The target is the ribonuclease VapC from Bacteroidota.

Target sequence: MICLDTSVFIDYFRKKNKERTLLFQLADQRKTFLTTSITKFEVLRGATKAQQFFWETIFGRIEVLPFDDESANIAADIFQKLKSQNKLIGIPDLLIASVAIQHQLPLATLNTREFEKVNDLKLYSN

Starting antibody Fv, numbered sequentially along each chain: VH: EVQLVESGGGLVKPGGSLKLSCAASGFKISNYSMSWVRQSPEKRLEWVATIMQGGGRKYYPDSVKGRFTISRDNAKNTLYLQMSSLRSDDTAIYYCTRGEEAFWDMDYWGQGTILTVSS VL: DIVVTQSPKFMSTSAGDRVSITCKARQDVFGFLNWYQQKPGQSPKLLIYRASSRHTGVPDRFTGSGSGTDFTLTISSVQSEDVADYFCQQAFSNRQTFGAGTKLELK

A model of the two together, with the target as the first chain:
């Protein structure tokens, strides 16, 4: 099982050459996909009607994990650690990382530079 | 080796019922989206049902919604299509297919089982 | 439903020729476009998945291309075993649809 962040879906949506996208390559490996409610929020808040059809299709097929009370505890811990190291990342990425850690899932992302700052997060390597 | 073997086809009168089975081997059906696709005597392909790998979500076209039910038994590694209120235009070869979770490319097809609906 | 229109309906060609089959969707299918081959007396087999990737064991003379609404299956050098019906499928909408098919014959 593998958790997909927002960048994976945006990359697929925007690229003309779909076979070069990470989502396409992961599908060839027959991985079971999950994503987070934070990703769902990020793509829906700015979606046009055409884009919303695409997102409804994706979220109808891929499980969306909630950000819950346990996620919040993990997110707060990550925030305090990164702040003390002067390595803060954006809040949406921090929340996504907390859900992946909570479920012991590797995260697939195109934003590896941001997420590799989170020590407890396993990044899926190609 | 991946195999899909359909069974349960036959001759049925209009309004009748029939249940198709698809025995899968070489993989676990619980890890894939599974579908039924039918081919008319005119060789037209029509998708008729999909069950998602989680088992809770099922999709049907309007032509069969309310009459056909897709289901599976993970312990037997078997896919089913329960059909009721059959019509003559349901006459077709019925194929069991395996699909990728997100993109629904159907990488394996069974040999098919024939349903004939006639008076 | 997203209608997909396949052309041509019939194609008669010589061995070694390059041929192309087109599939046009009424709206963007975001690369959820697959191609199937059905030889006489057989069930369909996946040829090209997700617009452009060859399925395992498919010869590299088969090429899928296109994006958005317009997709093409190309056979660079037709062989006798390529005599078949060819179908495209859009799988973007949950109510997936197939093209009407293209019959390829040799002269």
């Amino acid at each position: 099982m593998i958790c997909l962040d927002t960048s994976v879906f945006i990359d697929y949506f925007r690229k003309k050459n779909k076979e070069r996208t990470l989502l396409f390559q992961l599908a060839d490996q027959r991985k079971t996909f999950l994503t987070t409610s934070i990703t769902k929020f990020e793509v829906l808040r700015g979606a046009t009607k055409a884009q919303q059809f695409f997102w409804e299709t994706i979220f109808g097929r891929i499980e969306v994990l909630p950000f819950d009370d346990e996620s919040a505890n993990i997110a707060a811990d990550i925030f305090q650690k990164l702040k003390s190291q002067n390595k803060l990342i954006g809040i949406p990425d921090l929340l996504i990382a907390s859900v992946a850690i909570q479920h012991q899932l590797p995260l697939a992302t195109l934003n590896t530079r941001e997420f590799e700052k989170v020590n407890d997060l396993k990044l899926y390597s190609n | 080796e991946v195999q899909l073997v359909e069974s349960g086809g036959g001759l049925v009168k209009p309004g009748g019922s029939l249940k198709l089975s698809c025995a899968a081997s070489g993989f676990k059906i619980s890890n894939y989206s599974m579908s039924w696709v039918r081919q008319s005597p005119e060789k037209r392909l029509e998708w008729v049902a999909t069950i998602m790998q989680g088992g809770g979500r099922k999709y049907y076209p309007d032509s069969v919604k309310g009459r056909f039910t897709i289901s599976r038994d993970n312990a037997k590694n078997t896919l089913y299509l329960q059909m009721s209120s059959l019509r003559s235009d349901d006459t077709a070869i019925y194929y069991c297919t395996r699909g990728e979770e997100a993109f629904w490319d159907m990488d394996y097809w069974g040999q098919g089982t024939i349903l004939t609906v006639s008076s | 439903d997203i209608v997909v229109t396949q052309s041509p309906k019939f194609m008669s060609t010589s061995a070694g020729d390059r041929v192309s089959i087109t599939c046009k969707a009424r709206q963007d299918v975001f690369g959820f476009l697959n191609w199937y081959q059905q030889k006489p007396g057989q069930s369909p087999k996946l040829l090209i998945y997700r617009a452009s990737s060859r399925h395992t064991g498919v010869p590299d003379r088969f090429t899928g291309s296109g994006s958005g609404t317009d997709f093409t299956l190309t056979i660079s050098s037709v062989q006798s075993e390529d005599v078949a019906d060819y179908f495209c499928q859009q799988a973007f909408s949950n109510r997936q649809t197939f093209g009407a098919g293209t019959k390829l014959e040799l002269k």

All structures and binding effects described here are model predictions, and none is an experimental finding.

The first candidate carries L:Phe30→Leu (H: and L: mark the antibody's heavy and light chains, and target residues have no prefix). Its predicted association with the target is strongly disfavored relative to the reference, meaning the best design so far, here the starting Fv. L:Phe30, in CDR-L1, rests against Phe13 and Phe54, and its backbone hydrogen-bonds to Tyr12. The leucine variant cannot be placed reliably on the target, so its contacts are unknown. Leucine is hydrophobic too, which suggests that this aromatic patch needs the broad, flat face of a ring.

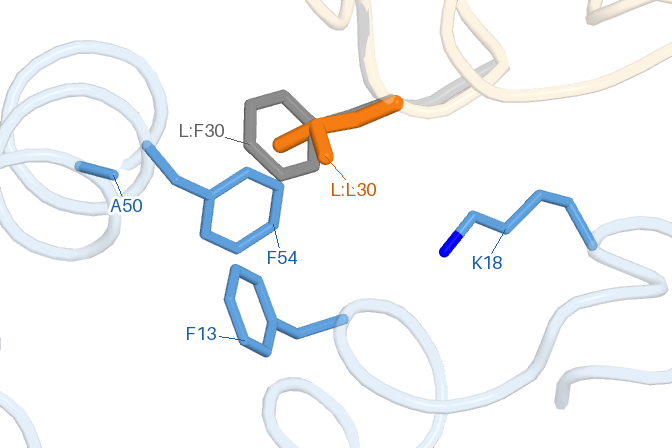
L:Phe30→Leu laid onto the reference pose near Phe13, Lys18, Ala50 and Phe54, with the old side chain gray, the new one orange and target residues blue. Dashes in these pictures mark polar contacts in a single prediction; the description keeps to bonds found in a majority of the models.

For L:Arg50→His, the predicted change in binding is a large decrease. The arginine, in CDR-L2, lies against Phe24 and forms a salt bridge with Asp28. Histidine keeps the Phe24 contact but loses the bridge, instead touching Lys18 and Tyr12 and hydrogen-bonding to the latter. Meanwhile H:Phe103 loses Tyr12 and Leu23. The missing charge is a tempting explanation, but the short, rigid ring may also be disturbing the packing around it, and this candidate alone cannot separate the two effects.

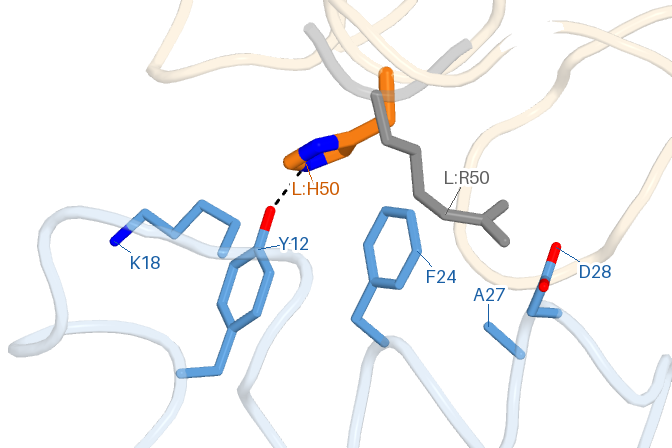
L:Arg50→His with Tyr12, Lys18, Phe24, Ala27 and Asp28.

Of the reference and the L:Asn94→Val variant, the better predicted binder is the reference, by a wide margin. L:Asn94, in CDR-L3, hydrogen-bonds to Arg61, a target residue that both antibody chains surround. With valine, the model finds no dependable binding arrangement. A valine side chain cannot accept a hydrogen bond, so a likely cost is the loss of a polar partner for Arg61.

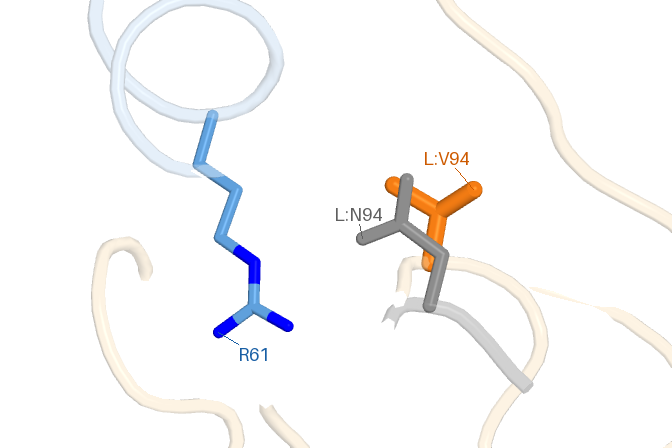
L:Asn94→Val with Arg61.

There is reason to expect that H:Phe103→Ile makes binding much weaker. This CDR-H3 phenylalanine lies across Tyr12, Leu23 and Ala27, a largely nonpolar surface on the target's helices. The isoleucine complex is too uncertain for its contacts to be read. Isoleucine is shorter and branches close to the backbone, so it probably cannot cover the same surface.

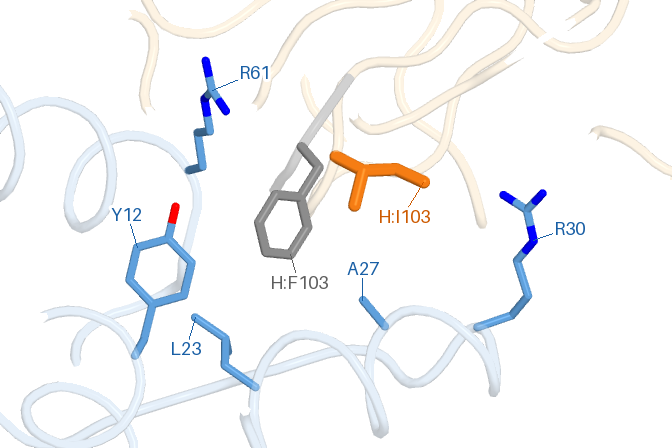
H:Phe103→Ile with Tyr12, Leu23, Ala27, Arg30 and Arg61.

Adding H:Arg98→Tyr to the binder should, by the prediction, make binding far weaker. H:Arg98 sits at the base of CDR-H3, close to the like-charged Arg30. Removing that repulsion looks helpful on paper, yet the tyrosine variant yields no trustworthy model of the complex. The contacts do not explain this. One possibility is that the arginine supports the shape of the loop, as arginines at this position often do.

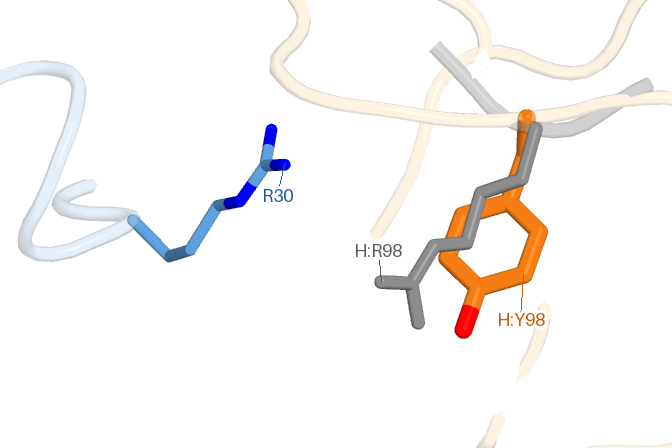
H:Arg98→Tyr laid onto the reference pose beside Arg30.

Judged against the reference, L:Phe92→Ile confers improved predicted binding. The phenylalanine, in CDR-L3, contacts Phe53, Phe54 and Thr57, while its backbone hydrogen-bonds to Arg61. Isoleucine keeps all of these and adds a backbone hydrogen bond to Thr57. The smaller side chain may let the loop settle against the target helix while still offering a nonpolar surface. An aromatic patch, then, does not always need an aromatic partner. This candidate becomes the reference.

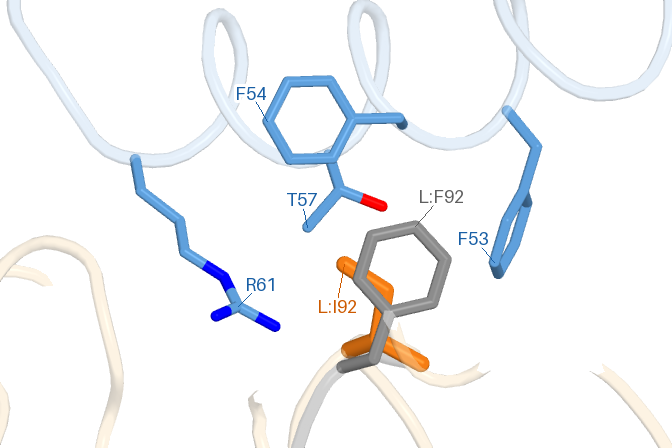
L:Phe92→Ile with Phe53, Phe54, Thr57 and Arg61.

For the binder carrying H:Ala102→Ile, the computed association with the target is favored over the reference. The alanine, in CDR-H3, touches Phe33 and makes a backbone hydrogen bond to Arg61. Isoleucine preserves both interactions and reaches Ile62 as well. It plausibly fills nonpolar space that a methyl group leaves empty, without moving the backbone off its partner. The mutation is kept, so the reference now has both L:Ile92 and H:Ile102.

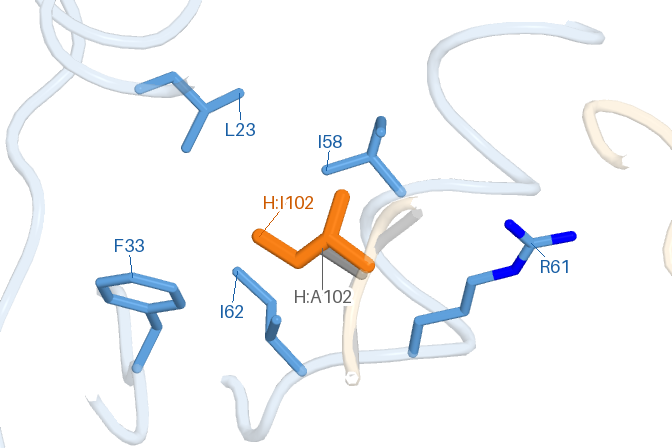
H:Ala102→Ile with Leu23, Phe33, Ile58, Arg61 and Ile62.

The computed effect of H:Arg57→Lys on binding is essentially nil. In the current reference, this CDR-H2 arginine leans against Gly60. Lysine only grazes that residue, and elsewhere H:Glu101 picks up a contact with Thr32. Both side chains are long and positively charged, and the closer contact made by arginine seems to contribute little. The reference stays as it is.

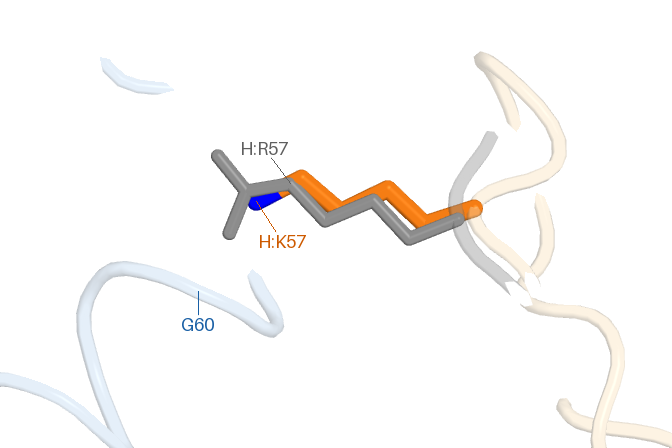
H:Arg57→Lys with Gly60.

Between the reference and the L:Arg50→Gln variant, neither is clearly the better predicted binder. Glutamine gives up the salt bridge to Asp28 and a hydrogen bond to the Phe24 backbone, but stays against Phe24 and hydrogen-bonds to Tyr12. Nearby, H:Ile102 takes over the Leu23 contact from H:Phe103, one of several small rearrangements. The salt bridge therefore appears dispensable, at least in this background, and its loss is unlikely to be the whole explanation for the histidine result. What glutamine shares with arginine is a flexible chain with a polar tip. The arginine is retained.

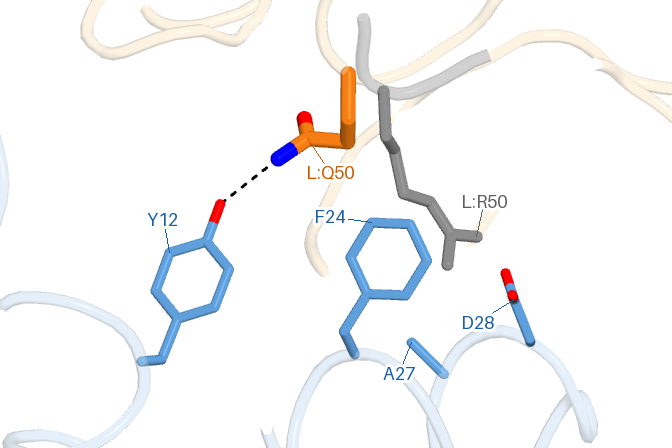
L:Arg50→Gln with Tyr12, Phe24, Ala27 and Asp28.

We can expect H:Met52→Leu to make binding neither stronger nor weaker. Methionine and leucine both lie against Arg61 from CDR-H2. In the variant, H:Gln53 gains a hydrogen bond to the Arg61 backbone, while L:Ile92 loses its packing contact with Thr57. A medium-sized nonpolar side chain seems sufficient beside the arginine, with little preference between these two shapes. The mutation is not carried forward.

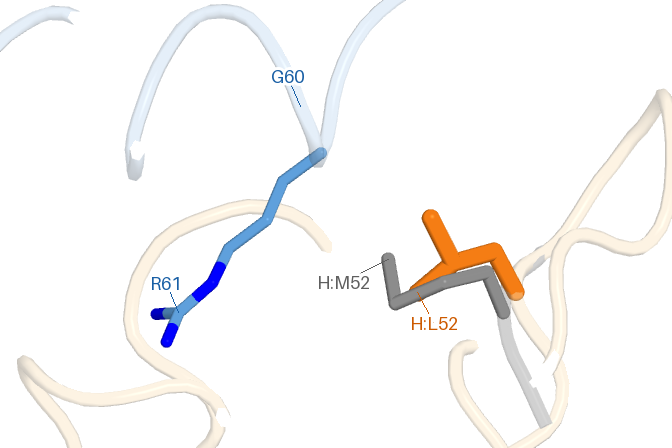
H:Met52→Leu with Gly60 and Arg61.

Introducing H:Phe103→Asn is predicted to weaken binding. In this reference the ring covers Tyr12, Leu23, Phe24 and Ala27, whereas asparagine only brushes Ala27 and Arg61. New hydrogen bonds from H:Asn31 to Thr32 and from H:Gln53 to Arg61 apparently do not make up the difference. Since both a polar and an aliphatic replacement fare poorly, the site seems to need the size and shape of the ring. H:Phe103 stays.

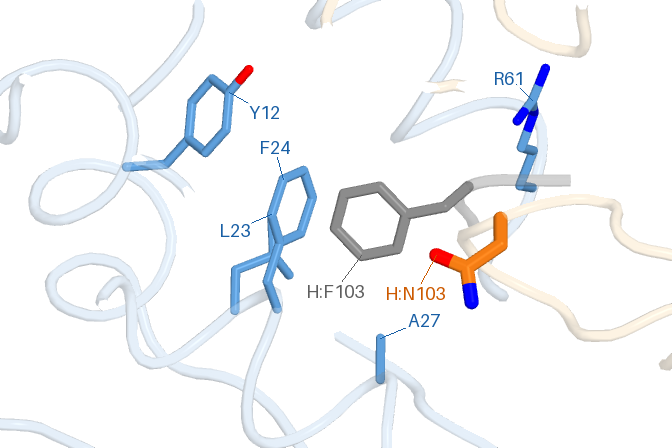
H:Phe103→Asn with Tyr12, Leu23, Phe24, Ala27 and Arg61.

Relative to the reference, H:Ile102→Val brings no appreciable change in modelled binding. Valine still contacts Phe33 and Ile62 and keeps the backbone hydrogen bond to Arg61, although the neighboring H:Glu101 no longer touches Ile62. Read alongside the alanine comparison, this suggests that a branched nonpolar side chain able to reach Ile62 is enough, and that the extra carbon of isoleucine adds little. The reference keeps isoleucine.

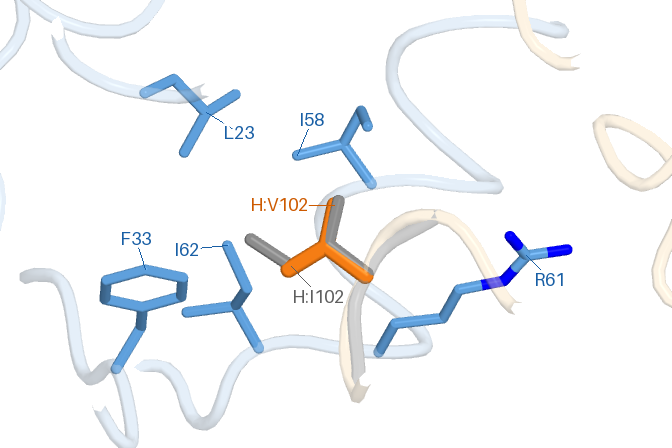
H:Ile102→Val with Leu23, Phe33, Ile58, Arg61 and Ile62.

With L:Arg50→Phe, the predicted association is disfavored relative to the reference. Phenylalanine contacts Tyr12, Lys18 and Phe24 but offers neither the salt bridge to Asp28 nor the hydrogen bond to the Phe24 backbone. H:Phe103 also loses Leu23, and L:Phe30 loses its hydrogen bond to Tyr12. These losses occur with the tolerated glutamine too, so they are an incomplete explanation. The more consistent pattern is that histidine and phenylalanine each set a ring against Tyr12 and Lys18, where a rigid group may fit poorly. The arginine remains.

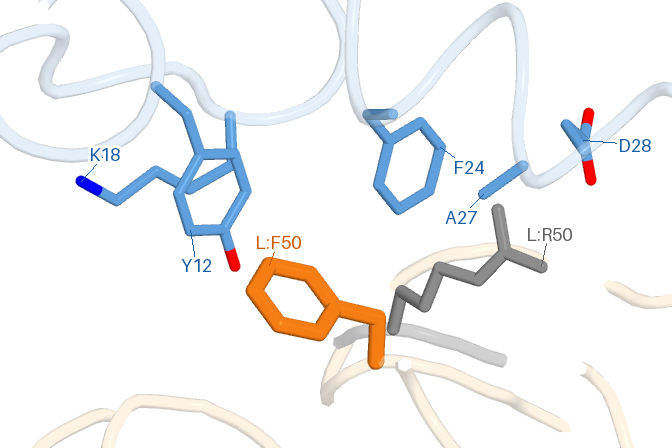
L:Arg50→Phe with Tyr12, Lys18, Phe24, Ala27 and Asp28.

For L:Phe30→Tyr, the prediction shows little or no change in binding. Tyrosine reproduces the contacts with Phe13 and Phe54 and the backbone hydrogen bond to Tyr12, and its hydroxyl gains no partner on the target. The contrast with leucine supports the inference that the aromatic ring is what matters here. With no advantage to the swap, the reference is unchanged.

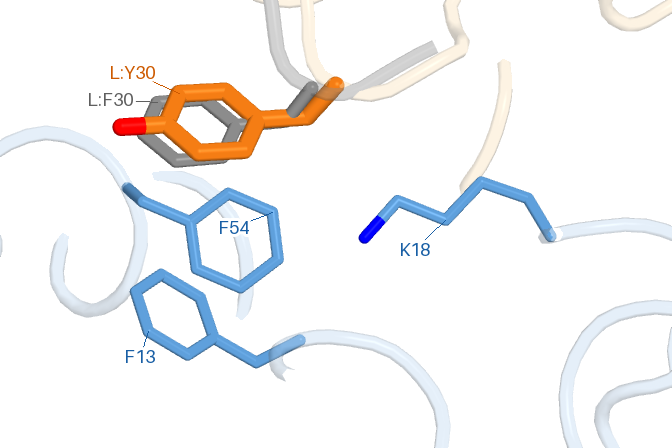
L:Phe30→Tyr with Phe13, Lys18 and Phe54.

Comparing the reference with the H:Glu101→Gln variant, the better predicted binder is the variant. The glutamate, in CDR-H3, hydrogen-bonds to the Phe33 backbone and touches Ile62. Glutamine keeps that bond, adds another to the Arg61 backbone, and rests against Phe33 instead of Ile62. An amide can donate as well as accept hydrogen bonds, whereas a carboxylate only accepts, and a neutral group is cheaper to bury. Either property could explain the gain, which comes even though H:Phe103 loses Phe24 and L:Phe30 loses Tyr12 and Phe13. This candidate becomes the reference.

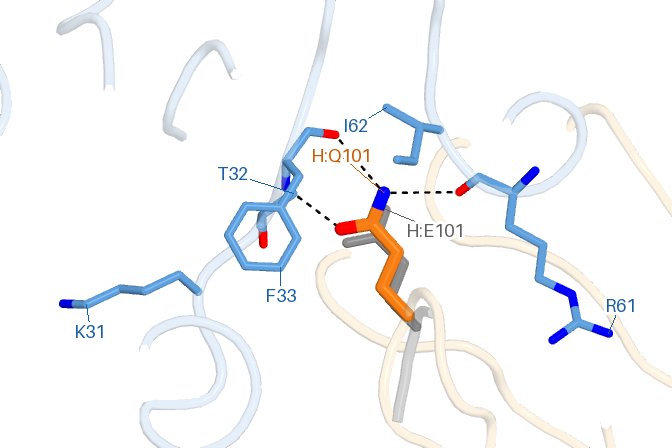
H:Glu101→Gln with Lys31, Thr32, Phe33, Arg61 and Ile62.

The model gives reason to expect that L:Tyr49→Ser leaves binding about the same. This framework tyrosine lies against Phe24 and Asp28 and hydrogen-bonds to the latter. Serine loses these interactions and makes only a glancing contact with Arg30. Elsewhere, H:Gln53 gains a hydrogen bond to Thr32, L:Phe30 regains its bond to Tyr12, and H:Arg98 is no longer close to Arg30. These shifts may offset the loss, or the tyrosine may simply contribute little. The mutation is not adopted.

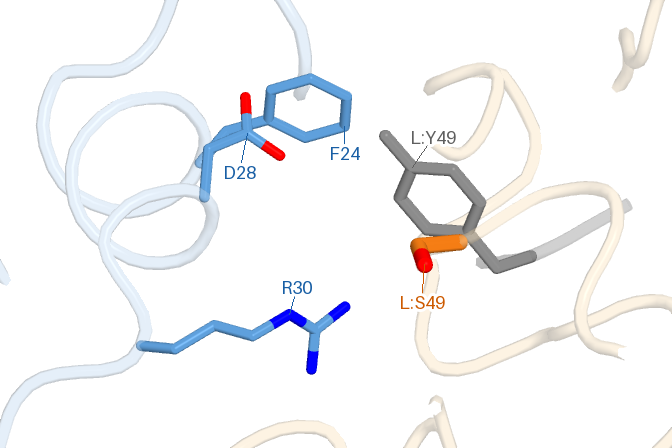
L:Tyr49→Ser with Phe24, Asp28 and Arg30.

The best design overall carries H:Glu101→Gln/H:Ala102→Ile/L:Phe92→Ile. It is predicted to bind far better than the starting Fv, and its interface is modelled with confidence.

Final sequences: VH: EVQLVESGGGLVKPGGSLKLSCAASGFKISNYSMSWVRQSPEKRLEWVATIMQGGGRKYYPDSVKGRFTISRDNAKNTLYLQMSSLRSDDTAIYYCTRGEQIFWDMDYWGQGTILTVSS VL: DIVVTQSPKFMSTSAGDRVSITCKARQDVFGFLNWYQQKPGQSPKLLIYRASSRHTGVPDRFTGSGSGTDFTLTISSVQSEDVADYFCQQAISNRQTFGAGTKLELK

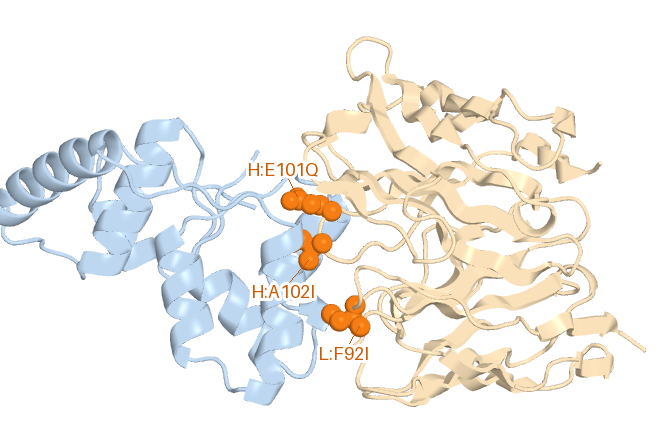
The whole final complex, with the target pale blue, the binder pale orange and the side chains that differ from the start shown as orange spheres.

The predictions favor a binder that covers the target's nonpolar patches with well-matched shapes. Aromatic rings are preferred at H:103, over Tyr12, Leu23 and Ala27, and at L:30, beside Phe54, where phenylalanine or tyrosine serves. Branched aliphatic side chains suit the other sites: isoleucine at L:92, against Phe53, Phe54 and Thr57, and isoleucine or valine at H:102, against Phe33 and Ile62.

The polar center is Arg61, which hydrogen-bonds to L:Asn94 and to the backbones of L:Ala91, L:Ile92 and H:Ile102. Glutamine at H:101 is favored for linking the backbones of Arg61 and Phe33. L:50 does best with a flexible polar side chain, either arginine or glutamine, while the tested swaps at H:52, H:57 and L:49 make little predicted difference.

The changes the predictions advise against are smaller, nonaromatic residues at L:30 or H:103, rings at L:50, and a nonpolar replacement for L:Asn94. They also favor keeping H:Arg98 over tyrosine, despite its proximity to Arg30, which already has salt-bridge partners in H:Asp105 and H:Asp107 in the final model.